# Shaping a minibinder against Treponema FlgN

A lone tryptophan marks the binding site on the Treponema flagellar protein FlgN. Its broad indole ring offers both a surface to pack against and a hydrogen bond donor, and the helices around it mix hydrophobic, polar and charged side chains.

Here is the target: MEEKIEQNGDSEIIAHKENLVSVMQEESALLDKILEQQTLLHNCVRDKDWDALNRNVDNLQTLSDQFVELEEKRTALSANIDMASDVEISPVLSEVRGKLQKSKVENKVLNEYIATTRKFLQGVFDSVVPQRRNVLYSSKGQIVKPELSSVVLNQMI

And here is our starting binder, 64 residues forming two helices: MSFSLAILASSISYILIELGFNIYYLSSKGNSKKSKKEIKKLIKLYKKLKKLYKKVKKFFKEID

Predicted structure:
Amino acid sequence: MEEKIEQNGDSEIIAHKENLVSVMQEESALLDKILEQQTLLHNCVRDKDWDALNRNVDNLQTLSDQFVELEEKRTALSANIDMASDVEISPVLSEVRGKLQKSKVENKVLNEYIATTRKFLQGVFDSVVPQRRNVLYSSKGQIVKPELSSVVLNQMI
Amino acid sequence: MSFSLAILASSISYILIELGFNIYYLSSKGNSKKSKKEIKKLIKLYKKLKKLYKKVKKFFKEID
Repeated sequence: MEEKIEQNGDSEIIAHKENLVSVMQEESALLDKILEQQTLLHNCVRDKDWDALNRNVDNLQTLSDQFVELEEKRTALSANIDMASDVEISPVLSEVRGKLQKSKVENKVLNEYIATTRKFLQGVFDSVVPQRRNVLYSSKGQIVKPELSSVVLNQMI
Repeated sequence: MSFSLAILASSISYILIELGFNIYYLSSKGNSKKSKKEIKKLIKLYKKLKKLYKKVKKFFKEID
């Protein structure tokens, strides 16, 4: 007697795995779009194109929401699957992990830049004195180095 | 997976710093009508980015 019931169970398992692979392929494509948008953000800042930056931030909000939805779906689909050991899932898992690893390297470099720039910016704020007639009062003999005006700082925090 | 969102959080932090430089620079140069209008745009964009940063950072905590 053939094991047709097991073949039907295998078909359902194969269809489930194909669904999981499809979701992960969509995640991989979305990661490509997110990485592209990161480059566009940097270009907008470089060029001081604030209108383009605003539009790209809106796009990133949409892409971020889409990624969260896909990741919830992938997590549910993979709850009982060892993805790393599965011959059909492992290649797309490696693809997604590869894109995440590339993103990790870029994140580390960016974080080091941010930390250095934050220290520099604070030093610039400490050393810059606004040249205004009210400050030129010098009537008190004191020059206060603002980190930022309290109005601007409150808006930024 | 949430790691790709960590990259986004770092990019947003960079952009927030650069916006801070530009807002500070414009605020320190004086109060022309053009300058005040541009400052308002940048502050509005800064708040939008900070909101996005907080959302992305929330997902980043899943790594910890």

Each round alters the best design so far, which we call the template. All the structures are computed, as is every verdict on whether binding rises, falls or holds; nothing is measured.

## Round 1: Position 22

We begin with arginine in place of Asn22, a residue in the binder's first helix that rests against that tryptophan, target Trp50. The arginine variant should bind less tightly than the template. It yields no reliable pose, so we have no new contacts to read. In this setting, a long, positive side chain may be awkward to fit near target Trp50 and Lys48. Asparagine stays.

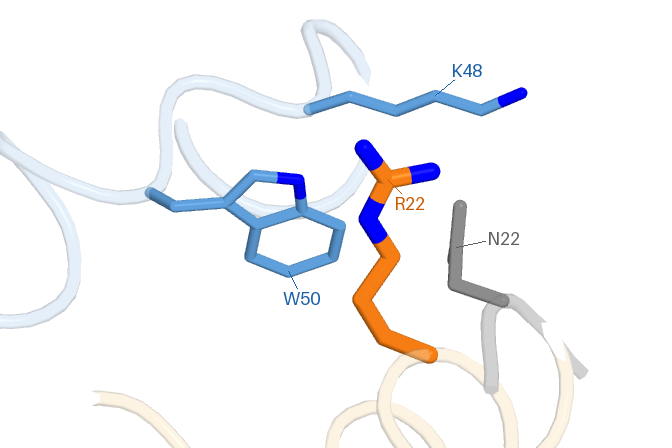
Arginine (orange) in place of binder Asn22 (gray), with target Lys48 and Trp50 in blue. The close-ups each come from a single predicted structure, whose polar contacts are dashed; a bond that most other predictions lack is treated as absent in the text.

## Round 2: Positions 43 and 59

The second helix receives arginine in place of Ile43, which grazes target Gln155, and aspartate in place of Phe59, which lies against target Val68. This binder is predicted to bind far more avidly than the template, and both changes go forward.

Arg43 has no lasting partner, while Asp59 still meets target Val68 and sits near the like charge of Asp65. Neither explains the gain. However, the binder shifts, so that its Ser11 hydrogen bonds to target His42 and its Tyr14 reaches target Val45. Better seating of the first helix may be the benefit, but we cannot credit either change alone.

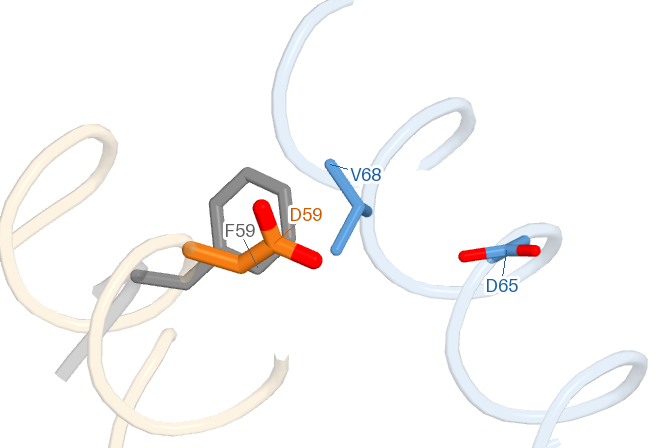
Aspartate in place of binder Phe59, with target Asp65 and Val68.

## Round 3: Positions 19 and 22

Next come lysine in place of Leu19 and aspartate in place of Asn22. Both original residues touch target Trp50. The predicted effect on target engagement is a large reduction, and we keep the template. No dependable pose emerges. Two new charges around an aromatic ring may be costly to shield from water, though their effects cannot be separated.

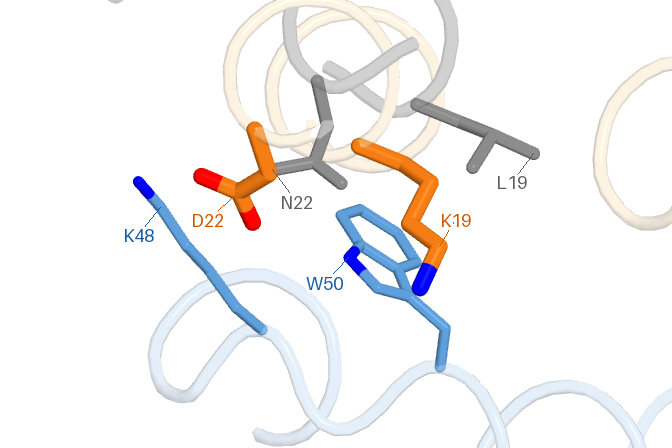
Lysine in place of binder Leu19 and aspartate in place of Asn22, overlaid on the template's pose beside target Lys48 and Trp50.

## Round 4: Position 22

Now consider methionine in place of Asn22, the small amide beside target Trp50. In this binder, the change is expected to reduce binding, so it is dropped. Met22 finds no consistent contact and the pose moves: binder Leu8 leaves target Leu60, and binder Ser11 leaves target Gln38 and His42. The cost seems to extend along the helix.

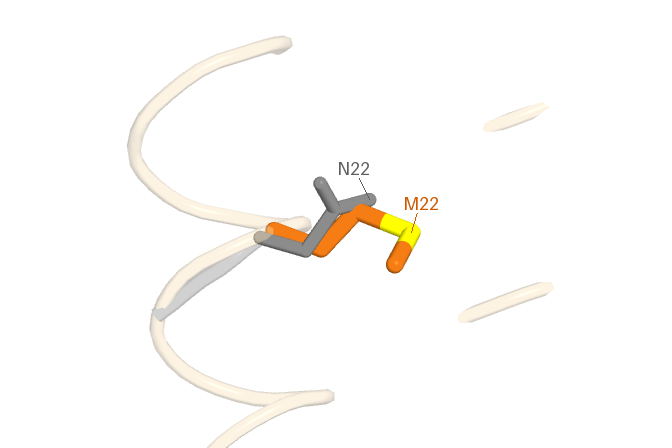
Methionine in place of binder Asn22, with no target residue near enough to draw.

## Round 5: Position 27

This round puts isoleucine in place of Ser27, which sits late in the first helix without a regular target partner. With this change the complex is predicted to strengthen, and Ile27 joins the template.

The isoleucine only brushes target Lys145. Elsewhere, binder Leu5, Ile7 and Ser10 gain packing against target Ser64, Leu100 and Asn107, respectively, while binder Asp59 draws away from target Asp65 and Val68. The benefit is probably indirect.

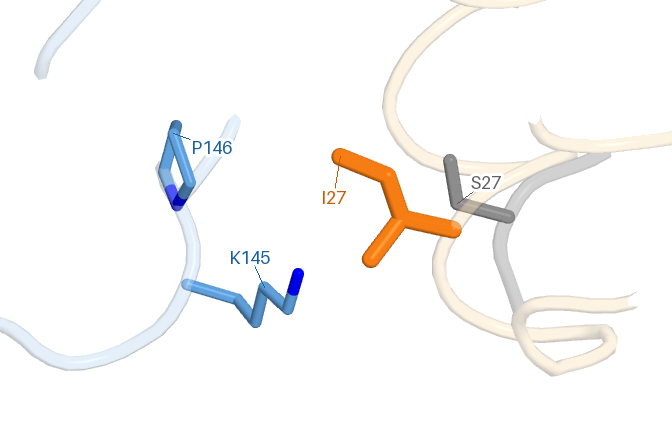
Isoleucine in place of binder Ser27, with target Lys145 and Pro146.

## Round 6: Position 8

Here we have lysine in place of Leu8, which nestles among target Ile34, Gln38 and Leu60. The lysine variant should bind far less tightly than the template, so leucine stays. The binder has no trustworthy placement. The likely trouble is burying a charge in a largely hydrophobic patch where leucine fits naturally.

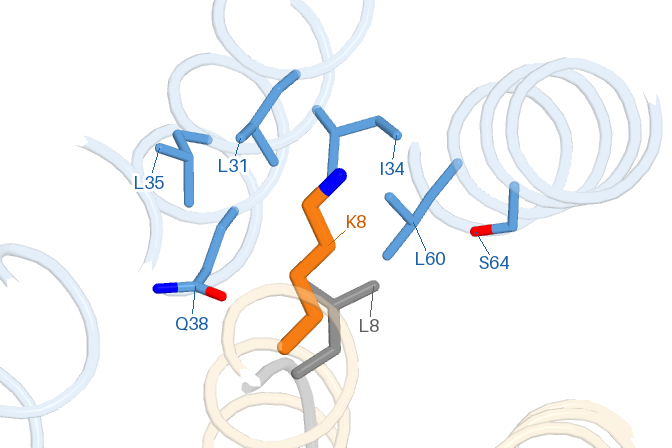
Lysine in place of binder Leu8, overlaid on the template's pose near target Ile34, Gln38 and Leu60.

## Round 7: Position 10

Take asparagine in place of Ser10, which touches target Asn107 and hydrogen bonds to Asn111. The resulting binder is expected to bind far less avidly, and the template stands.

The bond to target Asn111 survives, but the packing on Asn107 goes, as does binder Ile7's backbone hydrogen bond to that residue. Although binder Ser11 gains a bond to target Gln38, the larger amide may fit this polar spot less neatly than a hydroxyl.

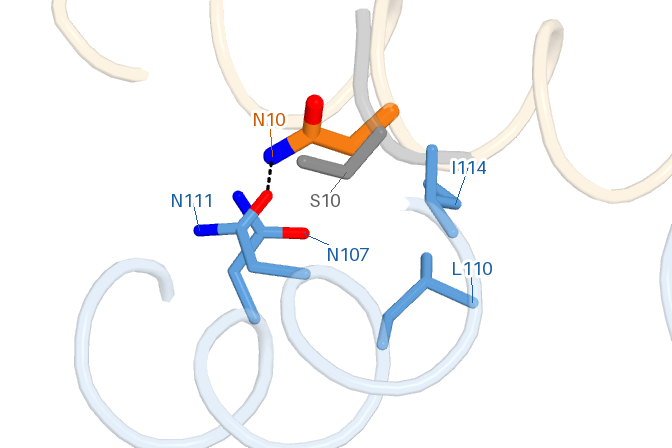
Asparagine in place of binder Ser10, with target Asn107, Leu110, Asn111 and Ile114.

## Round 8: Positions 11 and 59

We pair threonine in place of Ser11 with phenylalanine in place of Asp59. The serine lies against target Gln38 and His42, hydrogen bonding to the histidine; the aspartate skims target Val68. Computed target engagement falls sharply, and neither change is kept.

Phe59 packs against target Val68 and Glu71, but Thr11 retains only Gln38, and the pose shifts. Losing His42 is a plausible cause, whether through threonine's extra methyl group or through the returning phenylalanine reseating the binder.

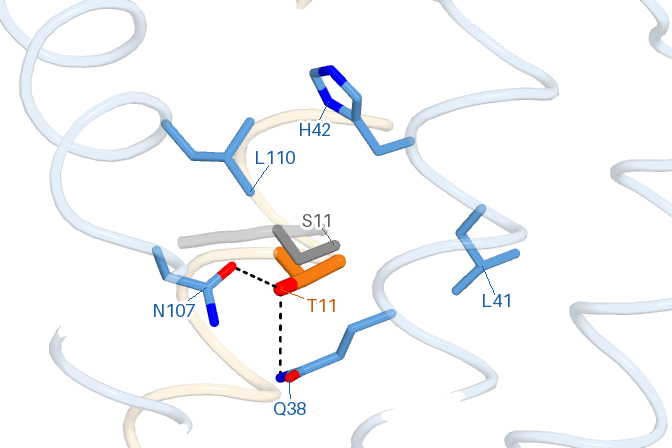
Threonine in place of binder Ser11, with target residues including Gln38, Leu41 and His42.

## Round 9: Positions 15 and 24

Now we have tyrosine in place of Ile15 and glutamate in place of Tyr24. The isoleucine sits among target Leu41, His42, Val45 and Leu53, and Tyr24 touches target Leu148. Together, the changes are predicted to reduce binding greatly, and both are discarded. No clear pose results. Tyrosine may overfill the isoleucine's niche, but the new charge at position 24 could also be responsible.

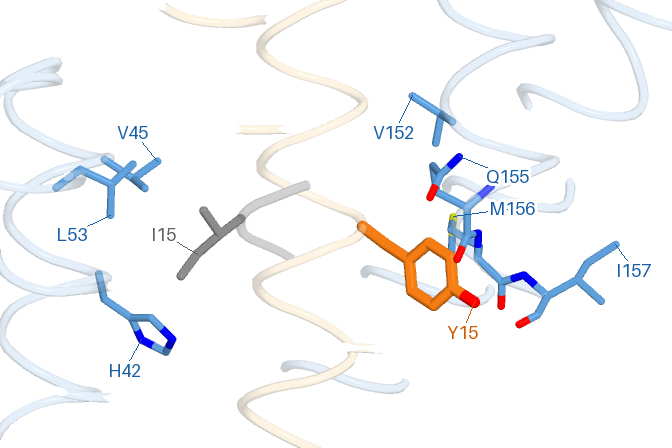
Tyrosine in place of binder Ile15, overlaid on the template's pose near target His42, Val45 and Leu53.

## Round 10: Positions 31 and 52

This variant carries tryptophan in place of Asn31, a loop residue with no settled partner, and serine in place of Leu52, which leans on target Leu60 and Gln61. The modelled complex weakens markedly, so the template remains.

Trp31 finds no partner either. Ser52 still touches target Gln61 and adds a hydrogen bond to it, but loses Leu60 as the pose moves. That bond may be poor compensation for leucine's hydrophobic bulk, though we cannot exclude an effect of the loop change.

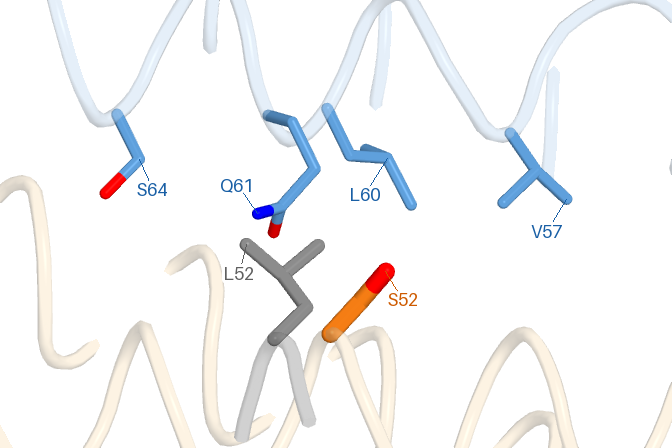
Serine in place of binder Leu52, with target Val57, Leu60, Gln61 and Ser64.

## Round 11: Position 4

Early in the first helix comes isoleucine in place of Ser4, which only just reaches target Leu100. The isoleucine variant should bind more tightly than the template, and it becomes the new one.

Ile4 settles among target Leu31, Ile34, Leu35, Phe67 and Leu100. The natural inference is that a branched hydrocarbon fills a greasy pocket that the small, polar serine leaves mostly empty.

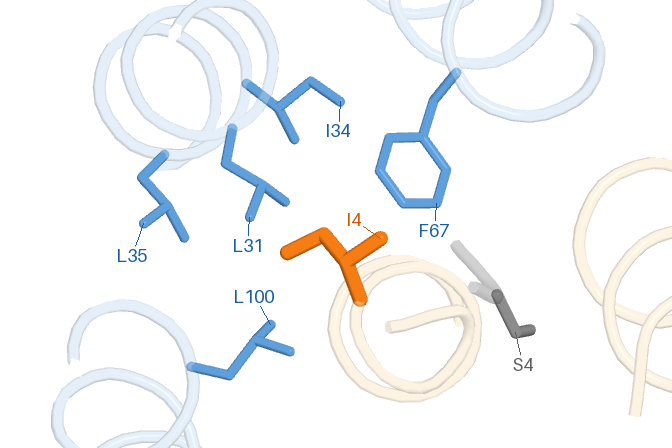
Isoleucine in place of binder Ser4, with target Leu31, Ile34, Leu35, Phe67 and Leu100.

## Round 12: Position 36

Next is a charge reversal, glutamate in place of Lys36, at a second-helix position without persistent target contact. This binder should bind about as avidly as the template, which we retain. Glu36 likewise has no regular partner, which probably explains why the sign of the charge matters so little.

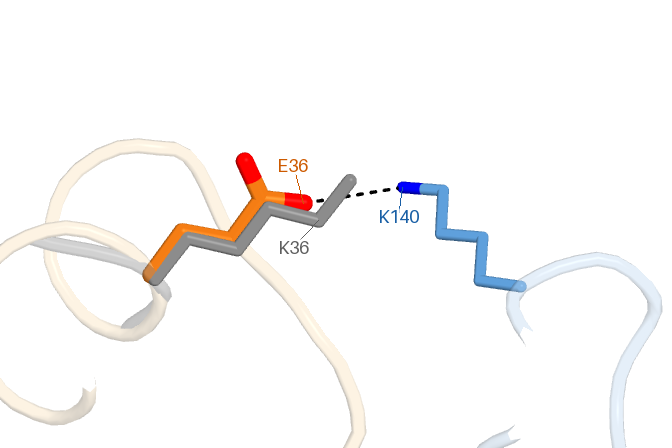
Glutamate in place of binder Lys36, with target Lys140.

## Round 13: Position 48

Further along, we put methionine in place of the binder's Lys48. This lysine hydrogen bonds to target Asn54, lies across Val57 and forms a salt bridge with Asp58. The predicted effect on engagement is a steep drop, so lysine stays.

Met48 makes only glancing contact with target Asn54, and the binder shifts. Methionine has much of lysine's reach but lacks its charged tip, which appears to anchor this stretch of helix.

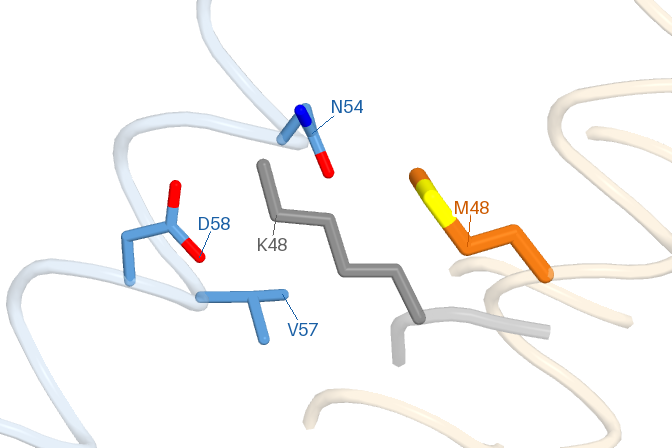
Methionine in place of binder Lys48, with target Asn54, Val57 and Asp58.

## Round 14: Positions 17 and 22

Here are alanine in place of Ile17 and methionine in place of Asn22. The isoleucine contacts target Ile114 and Thr117; the asparagine by now hydrogen bonds to target Trp50 as well as touching it. In this binder, the pair is expected to cut binding severely, and it is set aside.

Ala17 keeps only target Thr117. Met22 lies against target Lys48 and Trp50 without the hydrogen bond. Either loss, or both, could account for the result.

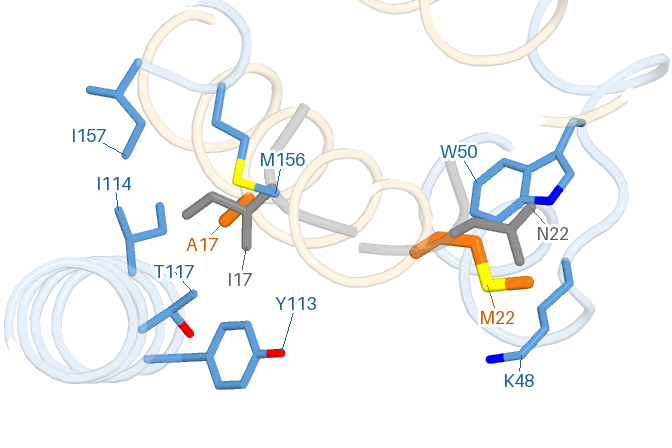
Alanine in place of binder Ile17 and methionine in place of Asn22, near target Lys48, Trp50, Ile114 and Thr117.

## Round 15: Positions 22 and 41

Arginine in place of Asn22 returns, alongside glutamine in place of Lys41. The asparagine bonds to target Trp50, and the lysine forms a salt bridge with target Asp51. The complex is predicted to hold about as well as before, and the template is unchanged.

Arg22 rests against target Lys48 despite their like charges. Gln41 hydrogen bonds to target Asp51 and touches Trp50, while binder Glu38 gains packing and a hydrogen bond with that ring. These contacts may compensate for the asparagine. The template has also changed since round 1, so glutamine cannot be given sole credit.

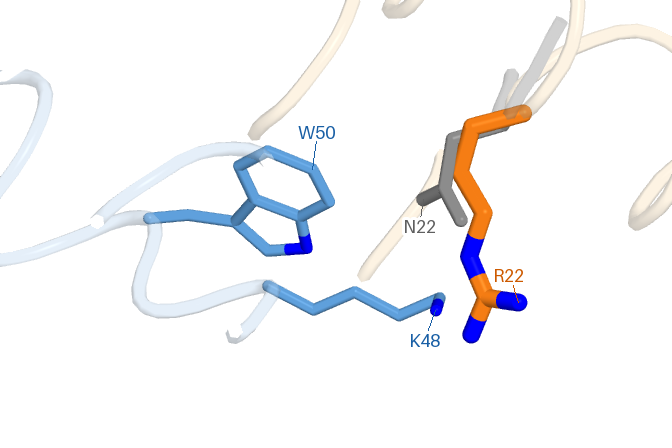
Arginine in place of binder Asn22, with target Lys48 and Trp50.

## Round 16: Position 63

Near the binder's C terminus we have leucine in place of Ile63, which contacts target Val68 and Glu71. The leucine variant should bind about as well as the template, so isoleucine stays. Leucine meets the same partners, suggesting that this spot is indifferent to where the side chain branches.

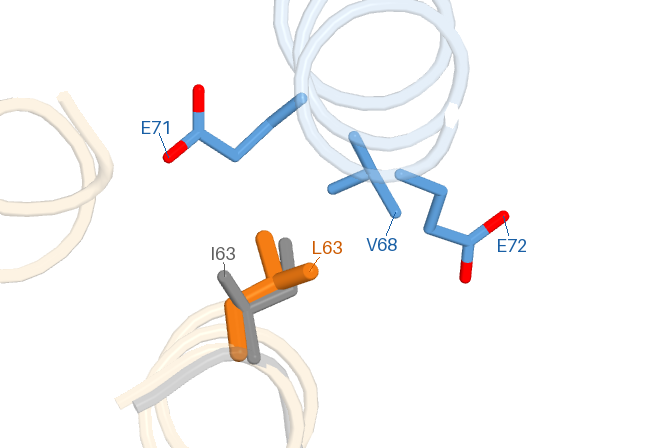
Leucine in place of binder Ile63, with target Val68, Glu71 and Glu72.

## Round 17: Position 1

At the N terminus comes lysine in place of Met1, which tucks against target Met24, Arg74 and Val96. This binder is predicted to bind far less avidly, and methionine is retained.

Lys1 makes a backbone hydrogen bond to target Glu71 but gives up methionine's packing and lies against the positive Arg97. Lost hydrophobic contact and charge repulsion probably both contribute.

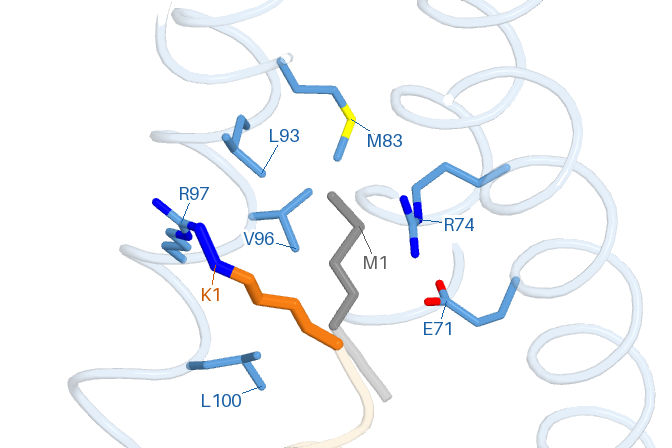
Lysine in place of binder Met1, with target residues including Glu71, Arg74, Val96 and Arg97.

## Round 18: Positions 3 and 19

We combine valine in place of Phe3, which lies along target Lys104, with lysine in place of Leu19, which meets target Trp50. Predicted engagement is reduced relative to the template, and neither change is adopted.

The binder takes a different pose, in which Val3 has no stable contact and Lys19 still touches target Trp50. Losing the phenyl ring may matter, as may the charge beside the tryptophan, but neither change is tested alone.

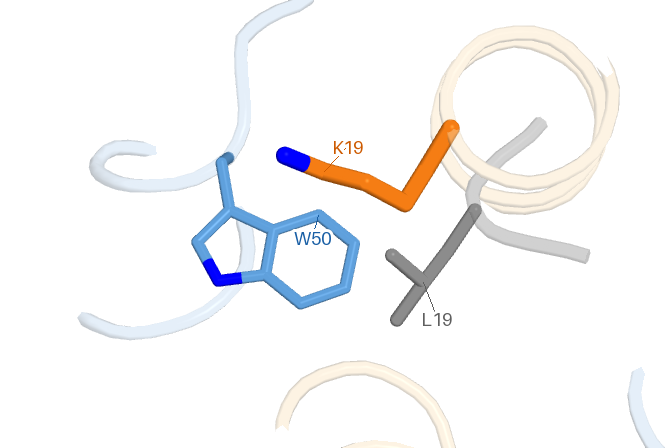
Lysine in place of binder Leu19, with target Trp50.

## What this target wants

The best design overall is the template from round 11: MSFILAILASSISYILIELGFNIYYLISKGNSKKSKKEIKKLRKLYKKLKKLYKKVKKDFKEID

It carries isoleucine in place of both Ser4 and Ser27, arginine in place of Ile43 and aspartate in place of Phe59. Its interface is modelled with confidence, and it is predicted to bind far better than the starting design.

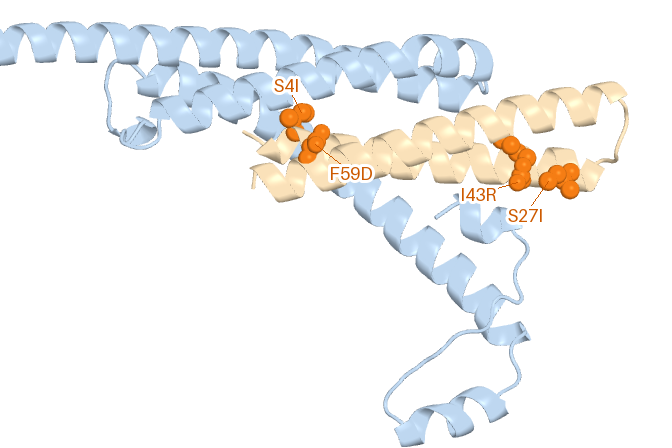
The final complex, with the target pale blue, the binder pale orange and the side chains that differ from the start as orange spheres.

The predictions favor hydrophobic side chains at the binder's N-terminal end: Met1 against target Met24 and Val96, Ile4 in the pocket around target Leu31 and Phe67, and Leu8 against target Ile34 and Leu60. They also favor a small serine at position 10, beside target Asn107 and Asn111, and a lysine at 48 that reaches target Asn54 and Asp58.

Paired changes give less certain support for keeping binder Ser11 at target His42, and for aliphatic side chains at binder positions 15, 17 and 52. Around target Trp50, the predictions favor binder Leu19 and Asn22, although arginine at 22 is tolerated in a variant where other residues engage the ring. Binder positions 36 and 63 accept the changes tried, while Ile27 and the Arg43 and Asp59 pair seem to help indirectly.

What the predictions discourage is putting charge into the hydrophobic contacts, enlarging the serines that already hydrogen bond to the target, and removing the charged tip that pairs with target Asp58.